# Editing a minibinder against a Labilibaculum prealbumin-like domain

The target was a prealbumin-like fold domain-containing protein from Labilibaculum, possibly one domain of it. The site comprised an exposed β-strand with its neighboring strands and loops.

Target sequence: MKNYFLLIAFVLLLGSCTKTEHISNSPELEIFVTDANDNAIAEASISLYNNRDDWDERTNKIDSLLTDQNGYAIFKELNELQYFVFVEKDTLSNSYGVIGVKDSLQNDEIRSLHIQIQYIQ

Starting binder, 78 residues: SLRKYSFELSLLPGGNPAPRQAYDDFRARLRSLSGDTDNPAEAARRMTAGEIERIARDFSTRGPAGQFLAEFFERAAQ

The predicted pose of the binder on its target:
Amino acid sequence: MKNYFLLIAFVLLLGSCTKTEHISNSPELEIFVTDANDNAIAEASISLYNNRDDWDERTNKIDSLLTDQNGYAIFKELNELQYFVFVEKDTLSNSYGVIGVKDSLQNDEIRSLHIQIQYIQ
Amino acid sequence: SLRKYSFELSLLPGGNPAPRQAYDDFRARLRSLSGDTDNPAEAARRMTAGEIERIARDFSTRGPAGQFLAEFFERAAQ
Repeated sequence: MKNYFLLIAFVLLLGSCTKTEHISNSPELEIFVTDANDNAIAEASISLYNNRDDWDERTNKIDSLLTDQNGYAIFKELNELQYFVFVEKDTLSNSYGVIGVKDSLQNDEIRSLHIQIQYIQ
Repeated sequence: SLRKYSFELSLLPGGNPAPRQAYDDFRARLRSLSGDTDNPAEAARRMTAGEIERIARDFSTRGPAGQFLAEFFERAAQ
């Protein structure tokens, strides 16, 4: 019966080792929004989509945020996917064409995207 | 924590070219000083603290895009 102490200690050690191997951080996407003159735009609306067709139709929006006073927004807890973005503030937007990150985001990644927006009729 | 930092630029056609110029200069500077990478975090690991500070200071004077790159680089270097 006294050998149970060694077994319990061994099991606890195994559990501790496995807990440290499996944690990775979800992808994050930081977006910086400026106008055509490269002035930062606060309170611009940023919407995320998972593909070009959903961006085009404005369907199945993943998430949305507003830029802060410095023109930044950070999406956290994303998936390892390629994201497409629609940005607008008043009459300014990227409605001239789809913008997306060049490839899928990765766990443990912080990707920053600088987007200019302009007036589109 | 071990984060991978990267940067992309999506500019308007015919818009202000300064952000593209700042971005291109930044990537070229990183390749020149680090050997052959223009990834900010990878490049920073190959640089001294003095080199990192000089790059961030230089770019911080290049308008909003330059300031963004300087702040991004300092975060990526940590």

Binder residues 4–10 paired with the target strand around I110–Q116, followed by a loop near target Y96 and Q118. The binder's first and fourth helices also reached the target. All structures and outcomes here were computed, not measured, and real binding may differ. Each round edited the best design so far, called the incumbent.

## The pairing strand and adjoining loop

Round 1 introduced R3M+K4M+Y5F+E8S, and the binder's predicted hold on the target loosened greatly. The variant could not be placed reliably. Binder R3 had formed a salt bridge with target E28, and binder E8 with target R111, while K4 supplied backbone pairing and Y5 rested on target I110. Losing the complementary charges was a plausible cause, but no edit was isolated.

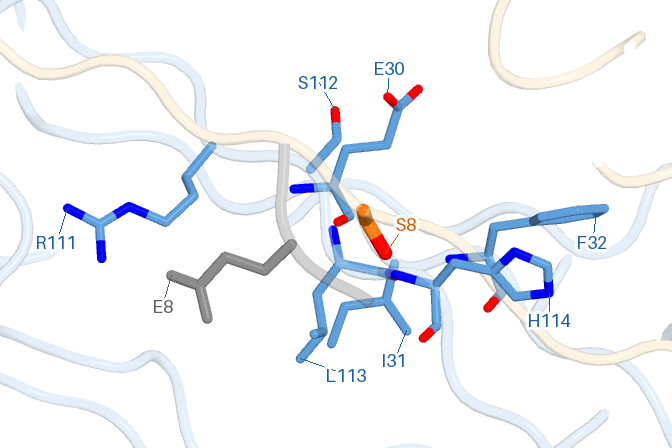
E8S, laid onto the earlier pose near target R111, S112 and H114, with the old side chain gray, the new one orange and target residues blue. In every panel, a dashed line is a polar contact in that particular model; the description keeps to bonds found in a majority of the models.

In round 2, L12A was a predicted improvement in binding and became the incumbent. Alanine gave up leucine's contacts with target A36 and I117 but kept those with Y96, Q116 and Q118, including the backbone hydrogen bond to Q116. Binder P13 now met target Y96, and the backbone of binder G14 bonded to target Q118. The smaller side chain probably let the loop settle more favorably.

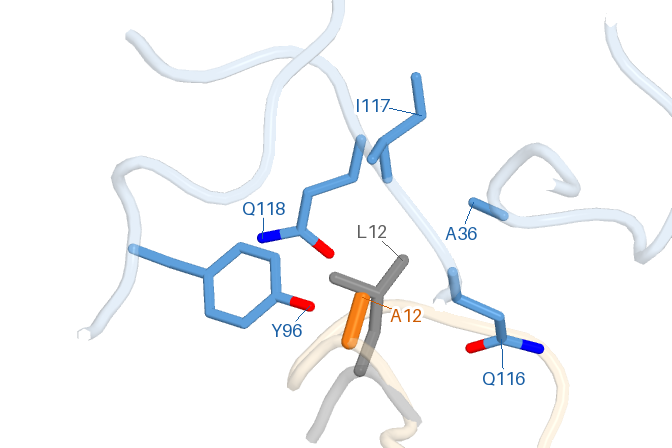
L12A with target A36, Y96, Q116, I117 and Q118.

The computed outcome of G15W in round 3 was a large loss of binding. Glycine had only grazed target A36, Q116 and Q118. Tryptophan lay against Q116, but binder G14 lost its bond to target Q118, and binder N16 lost its contacts with target N37 and Q116. The loop seemed to need glycine's small size or backbone freedom.

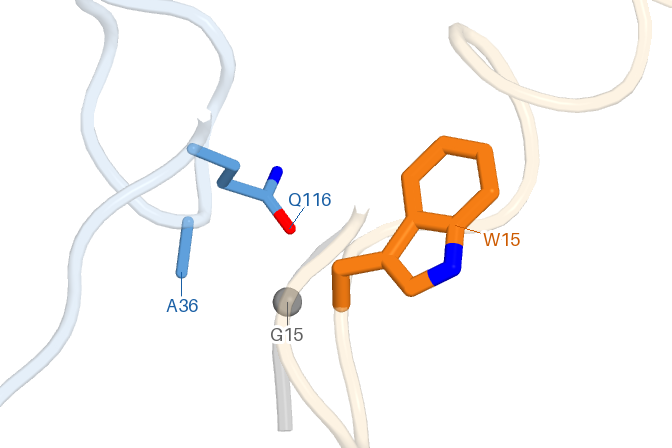
G15W with target A36 and Q116.

L11Q, in round 4, weakened the predicted interaction. Both side chains touched target Q116, yet contacts vanished elsewhere, including binder S10 with target I99 and binder G14 with target Q118. Hydrophobic leucine may have braced the junction of strand and loop better than a polar residue could.

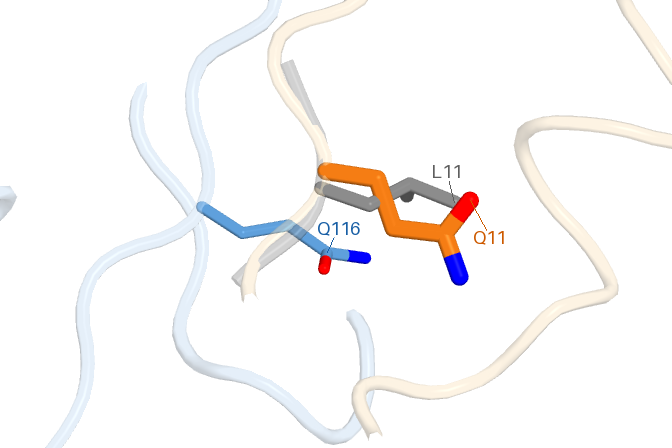
L11Q with target Q116.

## The strand, loop and first helix

On the prediction for round 5, F7Q would make binding much weaker. Phenylalanine had contacted only target S112, yet with glutamine no dependable complex emerged. That modest contact did not explain the loss; the ring may have anchored the strand within the binder's own fold.

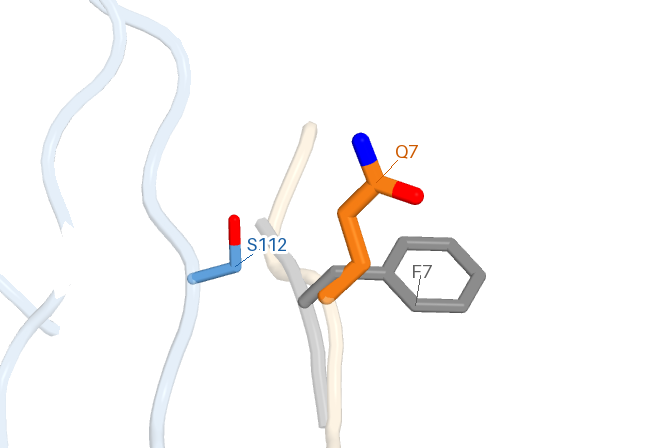
F7Q with target S112.

When R3I+K4L+Y5L+S10I was modeled in round 6, the complex was strongly destabilized, and its arrangement became uncertain. Binder R3 had provided the salt bridge to target E28 and hydrogen bonds to the backbone of target S26 and E109. K4 and S10 had paired with the target strand, and Y5 had leaned on target I110. Aliphatic side chains could not reproduce arginine's polar contacts, though any of the edits might have contributed.

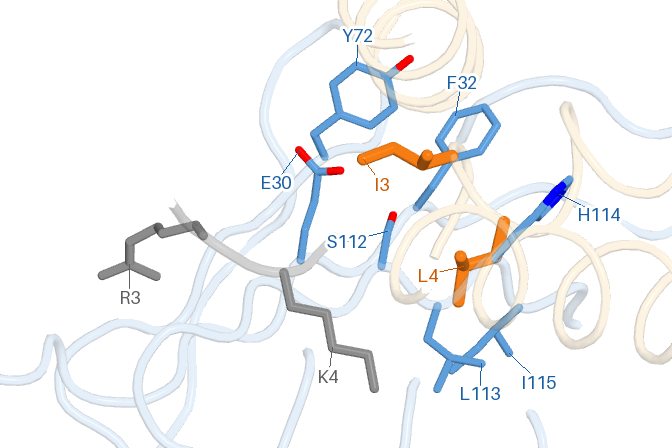
R3I+K4L, laid onto the earlier pose, with target residues including E30, F32, Y72 and S112.

With G15P in round 7, the predicted hold loosened. Proline made no lasting target contact, binder G14 lost its bond to target Q118, and binder N16 parted from target A36 and N37. New fourth-helix contacts with target F32, D38 and H114 evidently did not compensate. Like tryptophan, proline probably disturbed a turn suited to glycine.

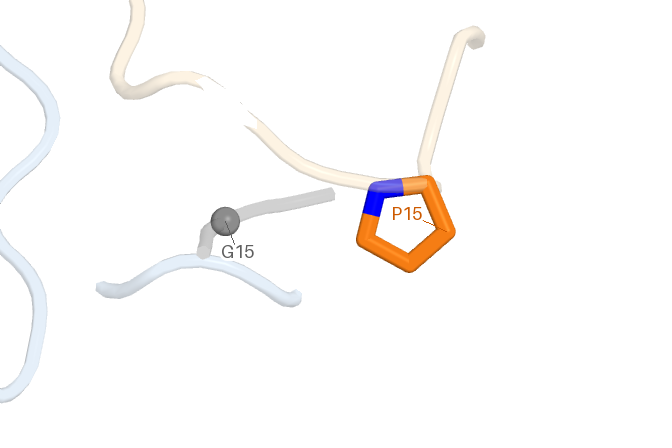
G15P, with the old binder laid onto the new pose and no target residue close enough to draw.

Round 8's P19N, in the first helix, was a step backward in predicted binding. Proline had nestled against target D38 and H114, whereas asparagine merely brushed A36 and D38. Binder F68 gained contact with target H114, but binder N16 lost target N37 and Q116. The compact, rigid ring likely both fitted this surface and steadied the preceding loop.

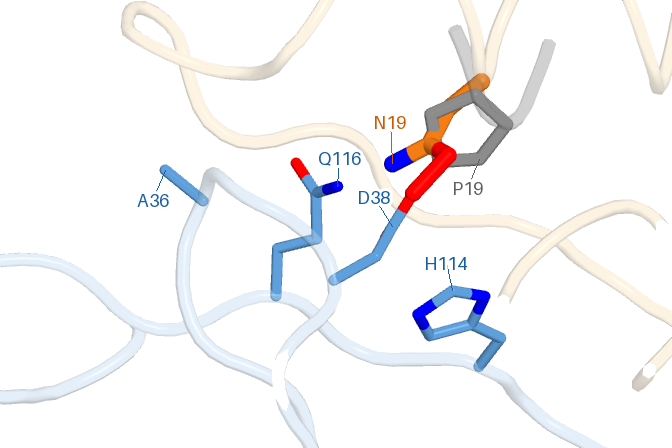
P19N with target A36, D38, H114 and Q116.

## The strand's flanks and the fourth helix

The outcome of S6R in round 9 was a predicted gain in binding, and it joined L12A in the incumbent. Serine had hydrogen-bonded to target E109. Arginine formed salt bridges with target D103 and E109 and preserved backbone pairing with I110 and S112. It also lay along target R111, but attraction to the acidic residues apparently outweighed that nearby positive charge.

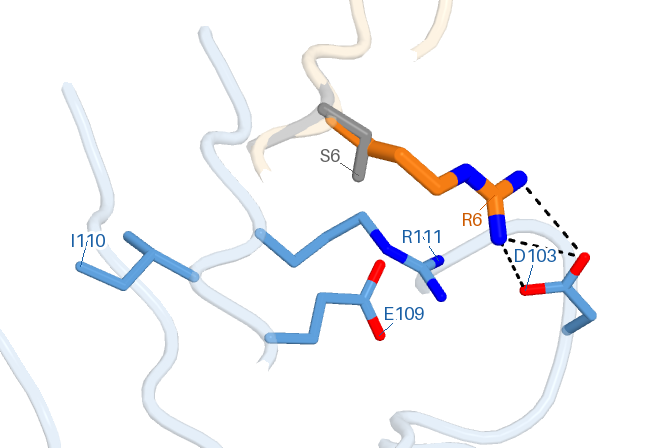
S6R with target D103, E109, I110 and R111.

In round 10, P64N weakened the modeled interaction. Proline, in the fourth helix, had rested on target D38; asparagine hydrogen-bonded to that residue and touched target F32. Meanwhile binder G14 lost its bond to target Q118, and binder N16 its contact with target N37. The local contacts did not explain the decline, though these more distant losses might have.

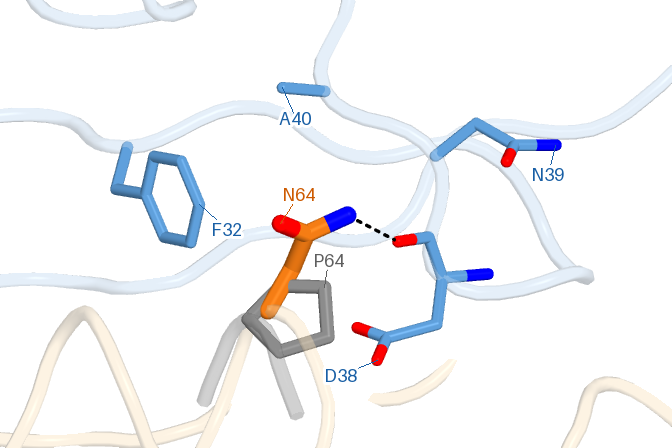
P64N with target F32, D38, N39 and A40.

L11R, in round 11, was predicted to make binding far weaker. Leucine had sat against target Q116, while the arginine variant had no trustworthy placement. Together with L11Q, this suggested that the position favored a hydrophobic side chain over a polar or charged one.

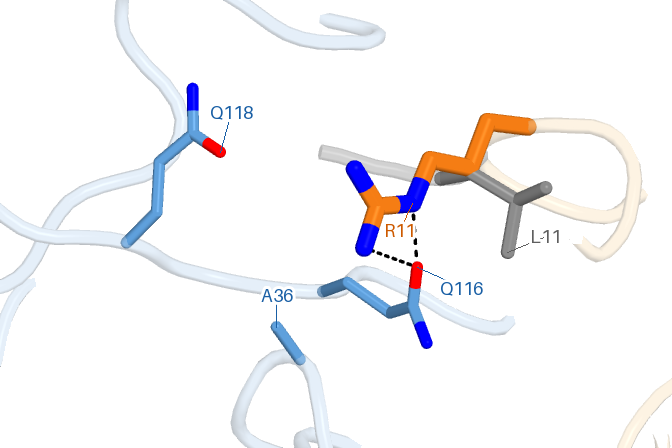
L11R with target A36, Q116 and Q118.

Modeling L2E+F7I+S10D+P13A in round 12 gave a greatly destabilized complex. Binder position 2 stayed peripheral, I7 touched target S112, and D10 kept its backbone pairing while shifting from target I99 to V98. Target Y96 lost contact with binder positions 12 and 13, and the bond from binder G14 to target Q118 disappeared. Loop detachment was a possible cause, but the edits could not be separated.

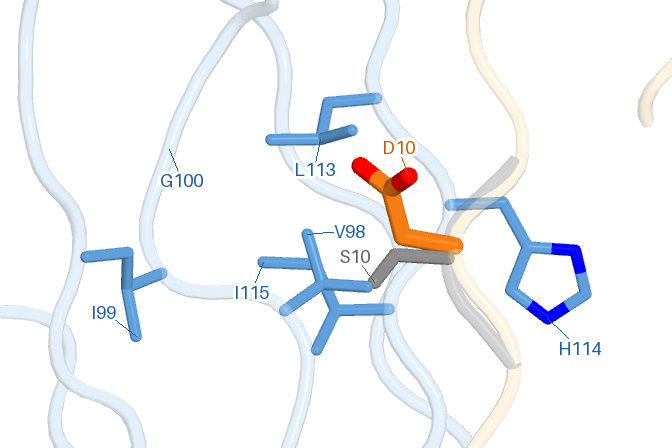
S10D with target residues including V98, I99, G100 and H114.

With S10Q in round 13, the predicted hold was essentially unchanged, and the incumbent stayed. Glutamine, like serine, touched target I99 and paired through its backbone with target H114 and Q116. The longer polar side chain was accommodated but added no new interaction.

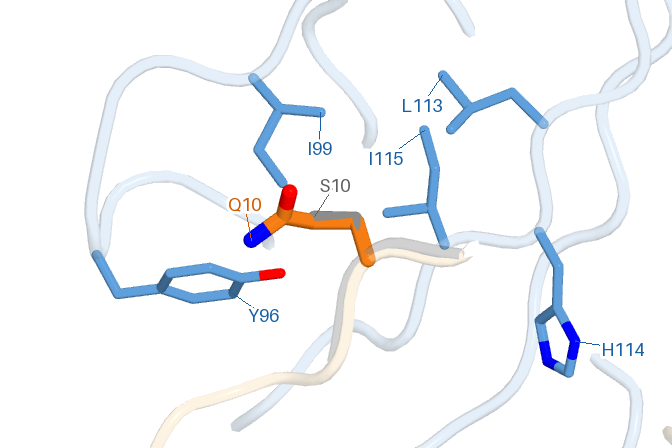
S10Q with target Y96, I99, L113, H114 and I115.

## The strand's ends and surrounding contacts

In round 14, L9Y+S10N+N39D+P64N was a large improvement in predicted binding and became the incumbent. Binder N10 exchanged serine's contact with target I99 for a hydrogen bond to the backbone of target G100, keeping the strand pairing. Y9 only skimmed target H114, where leucine had rested, and binder position 39 remained without steady target contact. N64 again engaged target F32 and D38.

Elsewhere, binder L11 reached target H114 and binder P13 bonded to target Q118, while binder R6 lost its salt bridge to target E109. No single edit could be credited. Since P64N alone had been unfavorable, it either depended on its partners or was outweighed by them.

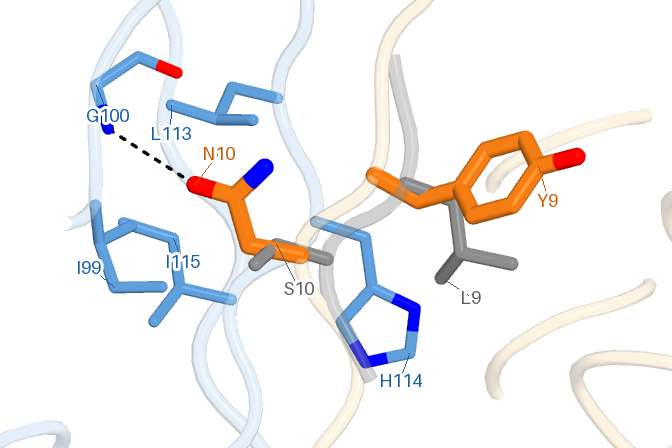
S10N+L9Y with target I99, G100, L113, H114 and I115.

The computed outcome of L2M in round 15 was no real change in binding, and it was not retained. Leucine had grazed target D108, and methionine grazed target H22 and D108, consistent with a position at the interface's margin.

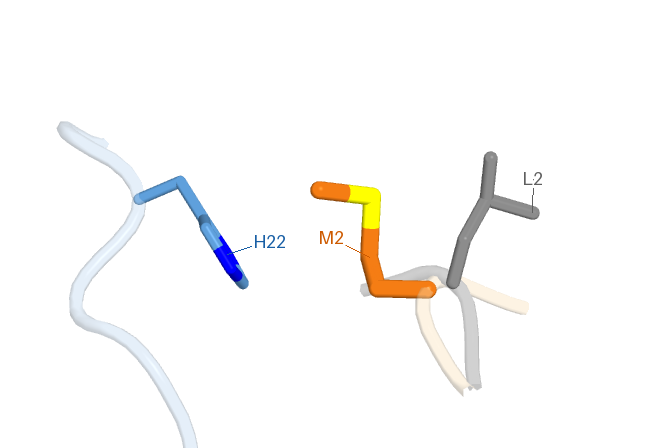
L2M with target H22.

Round 16's A12T+N16V+R62N+E71L greatly weakened the predicted interaction and left no well-defined complex. Binder A12 had fitted against target Y96 and Q118, N16 had paired with the backbone of target A36, and E71 had hydrogen-bonded to target Y72; R62 had scarcely reached target D38. Branched side chains may have strained the loop, and leucine could not replace glutamate's bond, but their separate effects were unknown.

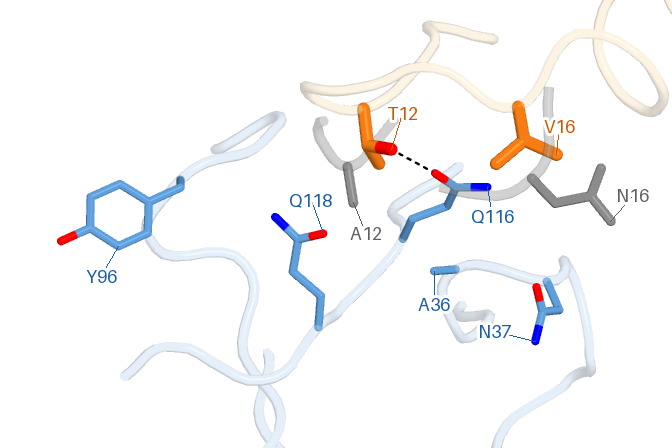
A12T+N16V with target A36, N37, Y96, Q116 and Q118.

## What the target wants from a binder

The best design came from round 14 and carried S6R+L9Y+S10N+L12A+N39D+P64N. It was predicted to bind far better than the start, with a confidently modeled interface.

Final binder: SLRKYRFEYNLAPGGNPAPRQAYDDFRARLRSLSGDTDDPAEAARRMTAGEIERIARDFSTRGNAGQFLAEFFERAAQ

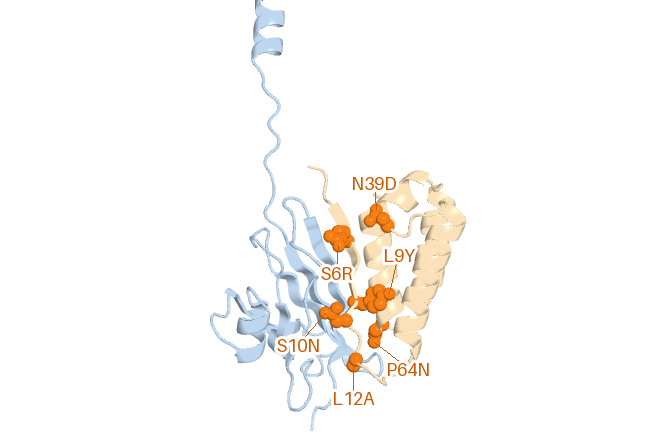
The whole final complex, with the target pale blue, the binder pale orange and side chains differing from the start as orange spheres.

The predictions favored backbone pairing of binder positions 4, 6, 8 and 10 with target D108–Q116, flanked by complementary charges: binder R3 for target E28, R6 for D103 and E8 for R111. Of these charges, only R6 was tested alone. Position 10 accepted neutral polar side chains, with asparagine reaching target G100.

In the loop, they favored hydrophobic leucine at binder position 11, small alanine at 12 beside target Y96 and Q118, and glycine at 15, followed by helical proline at 19 against target D38. In the fourth helix, binder F68 covered target F32 and Y72, while binder N64, E71 and R75 supplied polar partners for target D38, Y72 and E30, although their individual benefit was not established.

The predictions disfavored polar replacements at binder positions 7, 11 and 19, tryptophan or proline at 15, and wholesale removal of the charges at the strand's start. Added local contacts were not enough in variants where the loop lost its hold on the target.